Designing a minibinder against a UrcA family protein

A lone phenylalanine stands out among the charged, polar and small residues of a largely helical site on our target, a UrcA family protein from the Rhizobium/Agrobacterium group. Nothing here is measured experimentally; structures and binding effects alike are computational predictions.

Target: MKTMVTIALGVSRLKLKPMMLPVVGFGVAFMAANAQADQLHFNLRLTVHDYARLVASSRACDTPLVPEGLKQSILDVIRMDANLDDEAIAKTMDAAVRKQRRGMPGCSRATIEVARANLNRDLTALKYSVDNQ

Starting binder, 72 residues: MELSLEEFREEFFEFLKENGFSDKEVEFLRRLLSGEGGFHFQEYYDFVKAGKMTLDEAAENQRSMARFFLED

Structure prediction before any mutation:
């Protein structure tokens, strides 16, 4: 009956979990803030990975299927959060593309299509996370 | 093939274990697919069920995800 998979990380619980919780007032606030920050960083890492997978897989095929300005539109979402370093993330995105490309020996149209679908959902989640920080 | 998403999930993880994924990779993917990354698994399930992607290709895409998180 523990349907607590609504939080990707931090579904604390468990069956015989320690019953010692921090002092409720401060401990609860800190755990909630950490969970939201973890979720933002998780969604950001998903986005970077799937962006890199889409770009690399598109380059491995002879069809350039990456929408023009895709990297910029992702960075625009990232810039909505003053605590995120958009320049560092942009460099990470470029490095991730190169790493993914080295690991792709051939063209797979299925990889392109699944990366596109995943990235679209990642961006929706990322924007929501940024808007709700 | 009429496997449900949950039946496919169980078979997929057994496939990973038998095909050289590390315990850390498998554990990461179990947590990812139980949480907010579940819609990514749905896309792989749909593609494999439709014959557009082999199980090996789906596993390699998931390994890419796991390595990206675990190496950073």
């Amino acid at each position: 009956m523990k349907t607590m998979v609504t939080i990707a990380l931090g579904v604390s619980r468990l069956k015989l979990k320690p019953m010692m919780l921090p002092v409720v007032g401060f401990g609860v606030a800190f755990m909630a803030a950490n969970a939201q920050a973890d979720q933002l960083h998780f969604n950001l890492r998903l986005t970077v990975h799937d962006y890199a997978r889409l770009v690399a897989s598109s380059r491995a095929c002879d069809t350039p299927l990456v929408p023009e300005g895709l990297k910029q539109s992702i960075l625009d979402v990232i810039r909505m959060d003053a605590n995120l370093d958009d320049e560092a993330i942009a460099k990470t995105m470029d490095a991730a593309v190169r790493k993914q490309r080295r690991g792709m020996p051939g063209c797979s149209r299925a990889t392109i299509e699944v990366a596109r679908a995943n990235l679209n959902r990642d961006l929706t989640a990322l924007k929501y996370s940024v808007d709700n920080q | 093939m009429e496997l449900s998403l949950e039946e496919f999930r169980e078979e997929f993880f057994e496939f990973l274990k038998e095909n050289g994924f590390s315990d850390k990779e498998v554990e990461f993917l179990r947590r990812l697919l139980s949480g907010e990354g579940g819609f990514h698994f749905q896309e792989y399930y749909d593609f494999v069920k439709a014959g557009k992607m082999t199980l090996d290709e789906a596993a390699e895409n998931q390994r890419s995800m796991a390595r990206f998180f675990l190496e950073d």

The binder initially sets helix 2 against target F42, helix 3 along the target's E113 to D122 stretch, and helix 4 along its R45 to R53 stretch. Every change is made in the binder, on the running best.

Trial 1. For E to I at position 43 and Y to W at 44, the model expects binding to hold. On helix 3, isoleucine keeps glutamate's packing against target A117 and N118 but loses the salt bridge to R121, while tryptophan meets V114 as tyrosine did. That bridge may be dispensable. The starting design remains the running best.

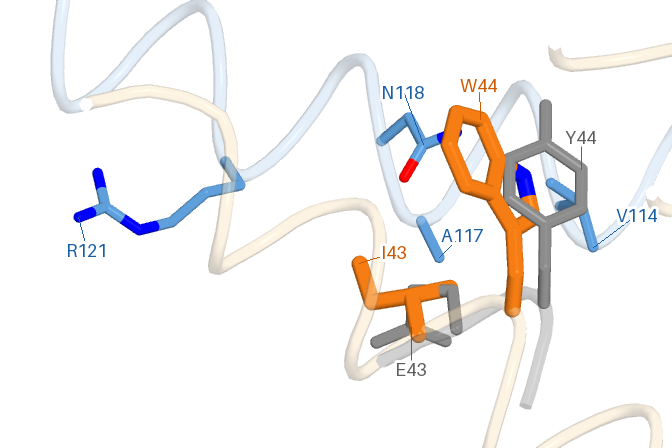
E43I and Y44W near target V114, A117, N118 and R121, with old side chains gray, new ones orange and target residues blue. The close-ups each come from a single predicted structure, whose polar contacts are dashed; the text follows the consensus of the predictions, so the two can differ.

Trial 2. The variant with E to A at position 36, N to Q at 61 and F to P at 68 is predicted to bind less well, and is dropped. It yields no reliable placement. Binder E36 had hydrogen-bonded to target Q39, and N61 to R53; F68 lay against R45, V48 and H49. Proline could plausibly disrupt helix 4, though its effect is not isolated.

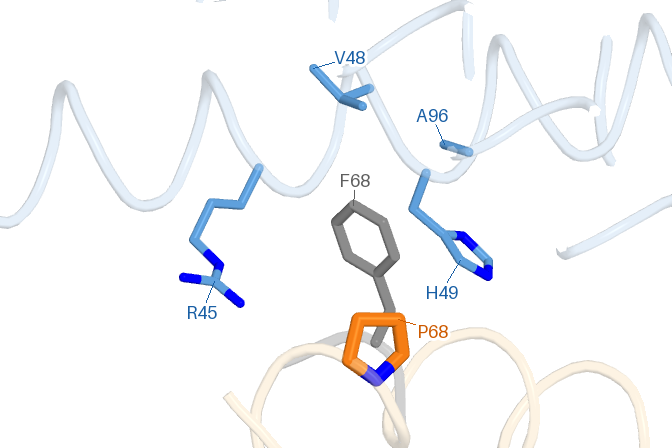
F68P laid onto the earlier design's pose, beside target R45, V48, H49 and A96.

Trial 3. With L to F at position 32 and F to M at 69, predicted binding strengthens. The larger residue on helix 2 reaches target L46 as well as F42. Methionine preserves the packing against F42, R45 and L46 and adds a backbone hydrogen bond with R45. The pair probably fits this greasy patch better, and becomes the running best.

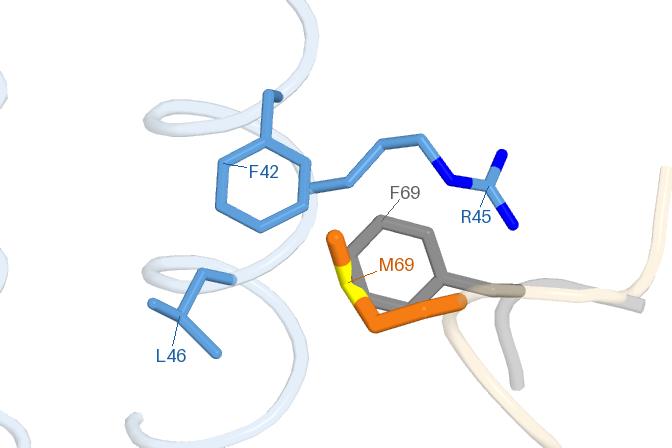
F69M beside target F42, R45 and L46.

Trial 4. Per the model, N to W at position 61 with M to L at 69 probably impairs recognition severely. Tryptophan trades the hydrogen bond to target R53 for broad packing, but leucine retains only R45, leaving F42 and L46. Either that retreat or the bulky ring could be responsible. Neither change is kept.

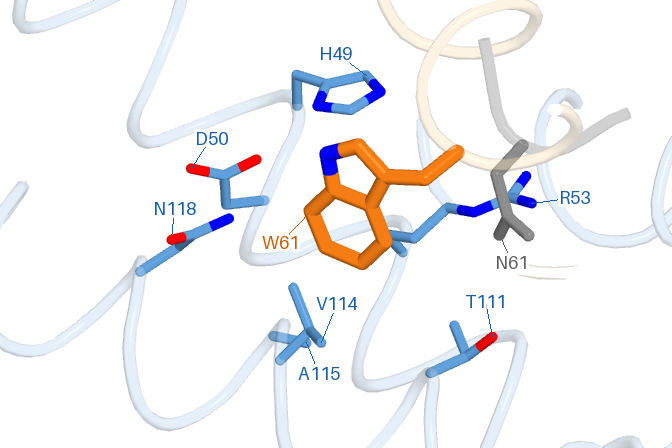
N61W among target H49, D50, R53, T111, V114, A115 and N118.

Trial 5. The variant with E to T at position 43 and F to T at 47 is predicted to bind more strongly than the running best, which it replaces. T43 exchanges the salt bridge to target R121 for V114 packing and a hydrogen bond to N118. T47 keeps V114 but leaves E113, which now pairs with binder K52. Smaller side chains may let helix 3 settle more comfortably.

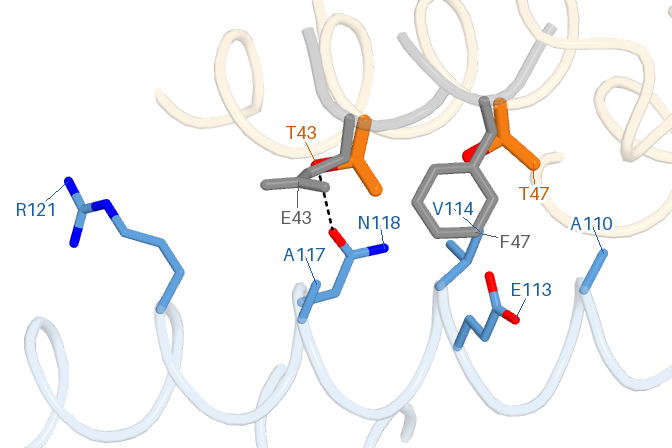
E43T and F47T near target E113, V114, A117, N118 and R121.

Trial 6. F to M at both positions 28 and 32 makes for a far worse predicted binder. M28 hardly reaches target F42, where the ring had packed, and M32 keeps F42 but loses L46. Flexible methionines presumably cover this patch less well than flat rings. Both phenylalanines stay.

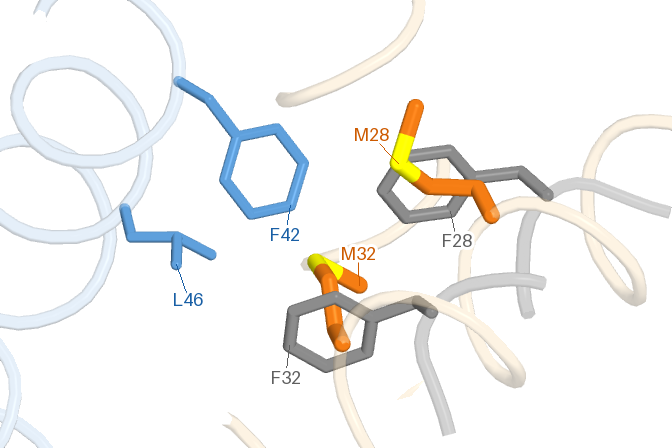
F32M and F28M beside target F42 and L46.

Trial 7. For F to L at position 32 and E to I at 71, the model expects binding to fall sharply. The binder shifts, and L32 loses target L46. In the tail, isoleucine gives up the salt bridge to K99 and the backbone hydrogen bond with R45. Either loss could matter, and the variant is discarded.

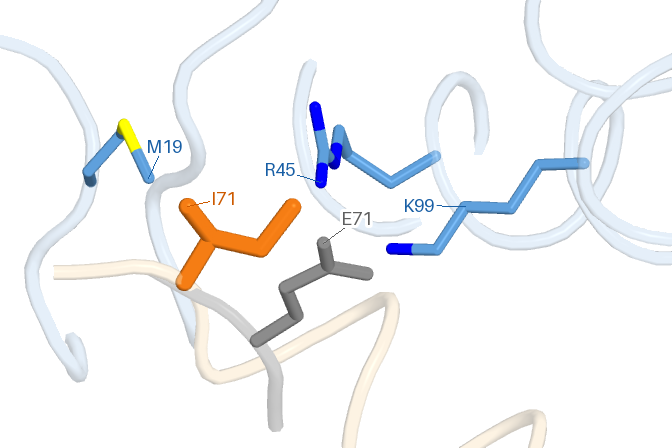
E71I near target M19, R45 and K99.

Trial 8. H to F at position 40 with S to L at 64 is predicted to leave binding about the same. Histidine's hydrogen bonds to target D50 and D122 vanish, as do serine's to R53 and Q100, and both replacements make little contact. The binder moves, bringing its L33 onto target F42, which may compensate. The running best stands.

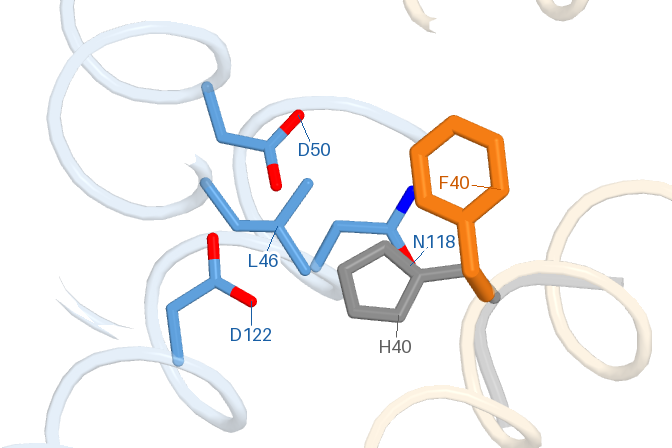
H40F near target L46, D50, N118 and D122.

Trial 9. With M to S at position 65 and E to D at 71, binding is expected to weaken greatly. Serine hydrogen-bonds to target H49 but leaves L46. Aspartate still pairs with K99, yet the backbone bond with R45 goes, and binder F28 slips off target F42. Shorter side chains may seat the binder poorly; neither is retained.

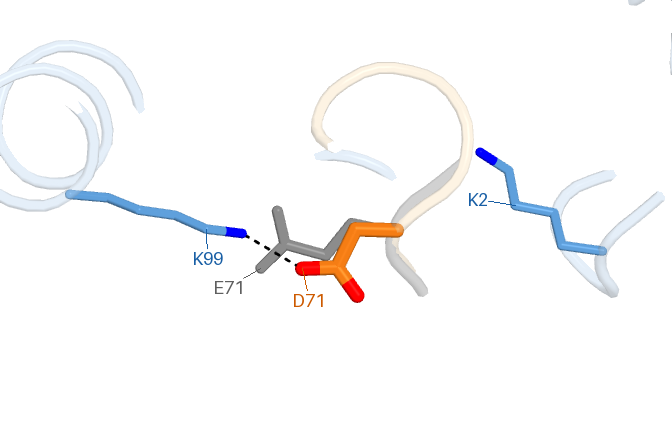
E71D near target K2 and K99, with the old binder laid onto the new pose.

Trial 10. Per the model, K to E at position 52 with N to Y at 61 probably leaves recognition intact. The loop's charge reversal removes the salt bridge to target E113. Tyrosine replaces the R53 hydrogen bond with packing on H49, R53, T111, V114 and A115, and hydrogen-bonds to D50 and N118. Gain and loss may cancel; the running best is unchanged.

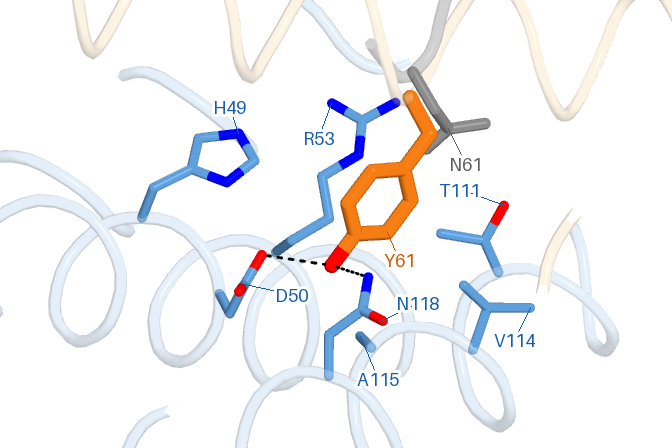
N61Y among target H49, D50, R53, T111, V114, A115 and N118.

Trial 11. The variant with F to Y at position 32 and E to D at 71 is predicted to bind far less strongly than the running best. Tyrosine still covers target F42 and L46, and aspartate still reaches K99, but binder positions 69 and 71 lose their backbone bonds with R45. A loosened tail or a poorly accommodated hydroxyl might explain it. Both are dropped.

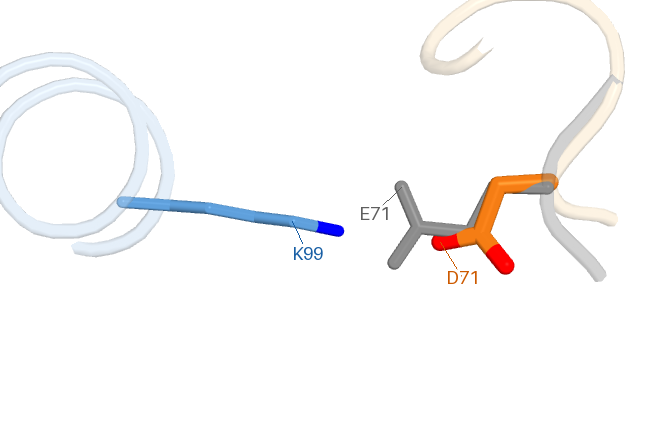
E71D and target K99, with the old binder laid onto the new pose.

Trial 12. N to F at position 61, F to L at 68 and E to D at 71 make for a much poorer predicted binder. F61 packs as tyrosine did, but has no hydroxyl for target D50. L68 keeps H49 but loses packing on R45, V48 and A96, and D71 scarcely meets R45 or K99. The blame cannot be divided, and none is kept.

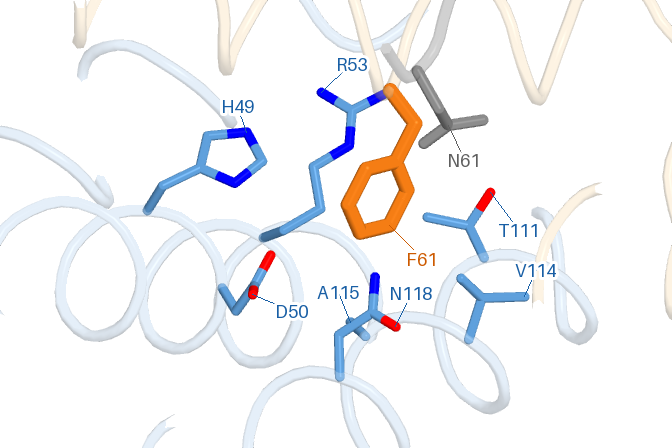
N61F among target H49, D50, R53, T111, V114, A115 and N118.

Trial 13. For H to Q at position 40 and M to D at 65, the model expects binding to fall steeply, and finds no convincing placement. Histidine had bonded to target D50 and D122, while methionine lay against L46 and H49. Burying a carboxylate there would probably be costly. The running best stays.

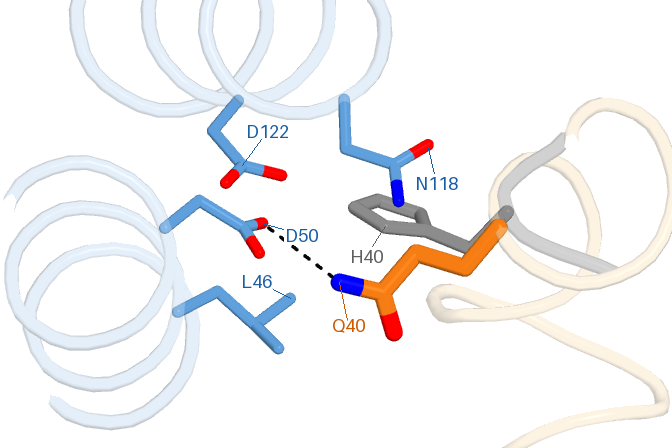
H40Q near target L46, D50, N118 and D122.

Trial 14. F to Y at position 32 with M to A at 65 is predicted to leave the binder far less able to bind. Tyrosine again preserves contact with target F42 and L46. Alanine makes a backbone hydrogen bond with H49 but loses methionine's packing there and on L46, perhaps leaving a cavity. Neither goes forward.

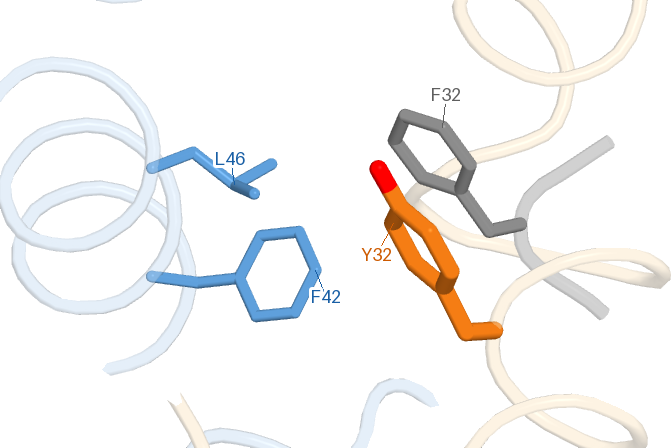
F32Y beside target F42 and L46.

Trial 15. With F to H at position 32 and E to D at 36, computed binding weakens. Aspartate preserves the loop's hydrogen bond to target Q39, whereas histidine keeps F42 but loses L46. The smaller, more polar ring is the likelier cause, and the variant is set aside.

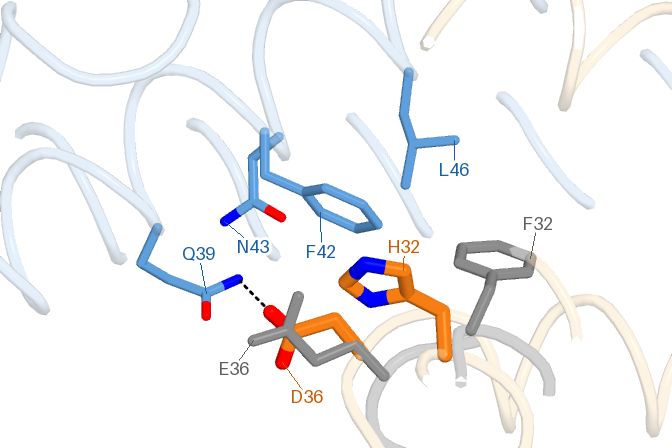
E36D and F32H near target Q39, F42, N43 and L46.

Trial 16. Per the model, E to L at position 36 with N to Y at 61 probably enhances recognition. As the binder shifts, leucine trades the bond to target Q39 for packing on L46, R121 and A125. Tyrosine again spans the target's two helical stretches and hydrogen-bonds to D50, this time with binder K52 retained. Added burial may explain the gain; this becomes the running best.

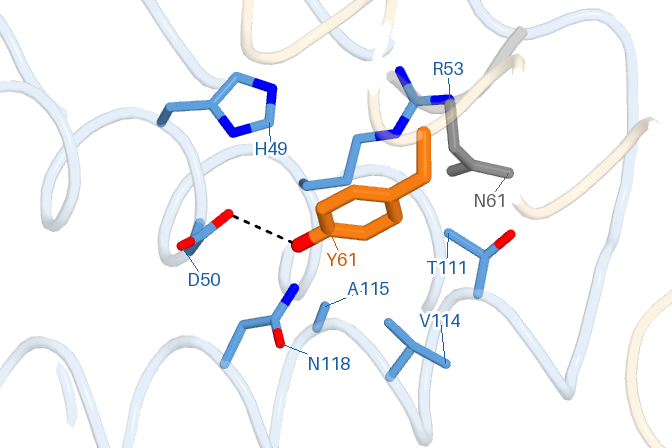
N61Y among target H49, D50, R53, T111, V114, A115 and N118.

Trial 17. The variant with G to R at position 38, F to E at 39 and M to L at 65 is predicted to bind more strongly than the running best, and all three changes are kept. Position 38 makes no lasting target contact either way, though arginine favors a helix more than glycine does. E39 packs against target R121 as phenylalanine did, now with a complementary charge. L65 keeps H49 but leaves L46. The binder shifts, moving its L36 onto target F42, and the contacts single out no cause.

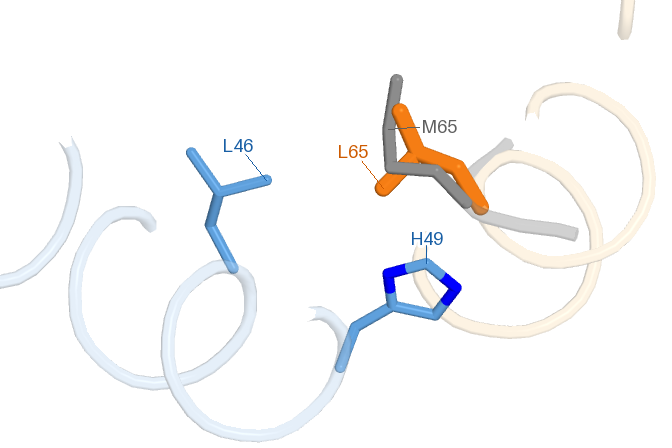
M65L beside target L46 and H49.

That variant is the overall best, predicted to bind far better than the start: MELSLEEFREEFFEFLKENGFSDKEVEFLRRFLSGLGREHFQTYYDTVKAGKMTLDEAAEYQRSLARFMLED

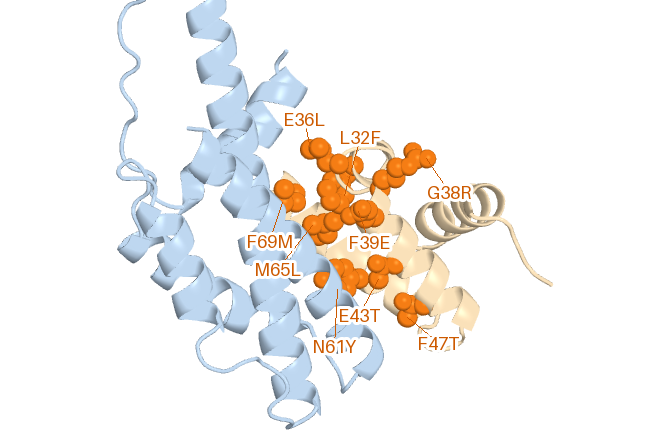
The final complex, target pale blue and binder pale orange, with side chains that differ from the start as orange spheres.

The predictions favor hydrophobic cover for target F42 and L46, supplied by binder F28, F32, L36 and M69. Along target V114 to R121, they favor compact threonines at binder positions 43 and 47 and accept glutamate at 39. Between the target's helical stretches they favor binder Y61, whose ring packs while its hydroxyl can reach target D50 and N118. Target R45, V48 and H49 appear to want substantial nonpolar partners, binder L65 and F68, with E71 long enough to reach target K99 while its backbone engages R45. Binder H40 and S64 supply hydrogen bonds but seem negotiable.

The predictions argue against smaller or more polar residues at binder position 32, tiny or charged ones at 65, and replacing F68 or E71. Since changes always came in groups, these preferences remain inferences from combinations.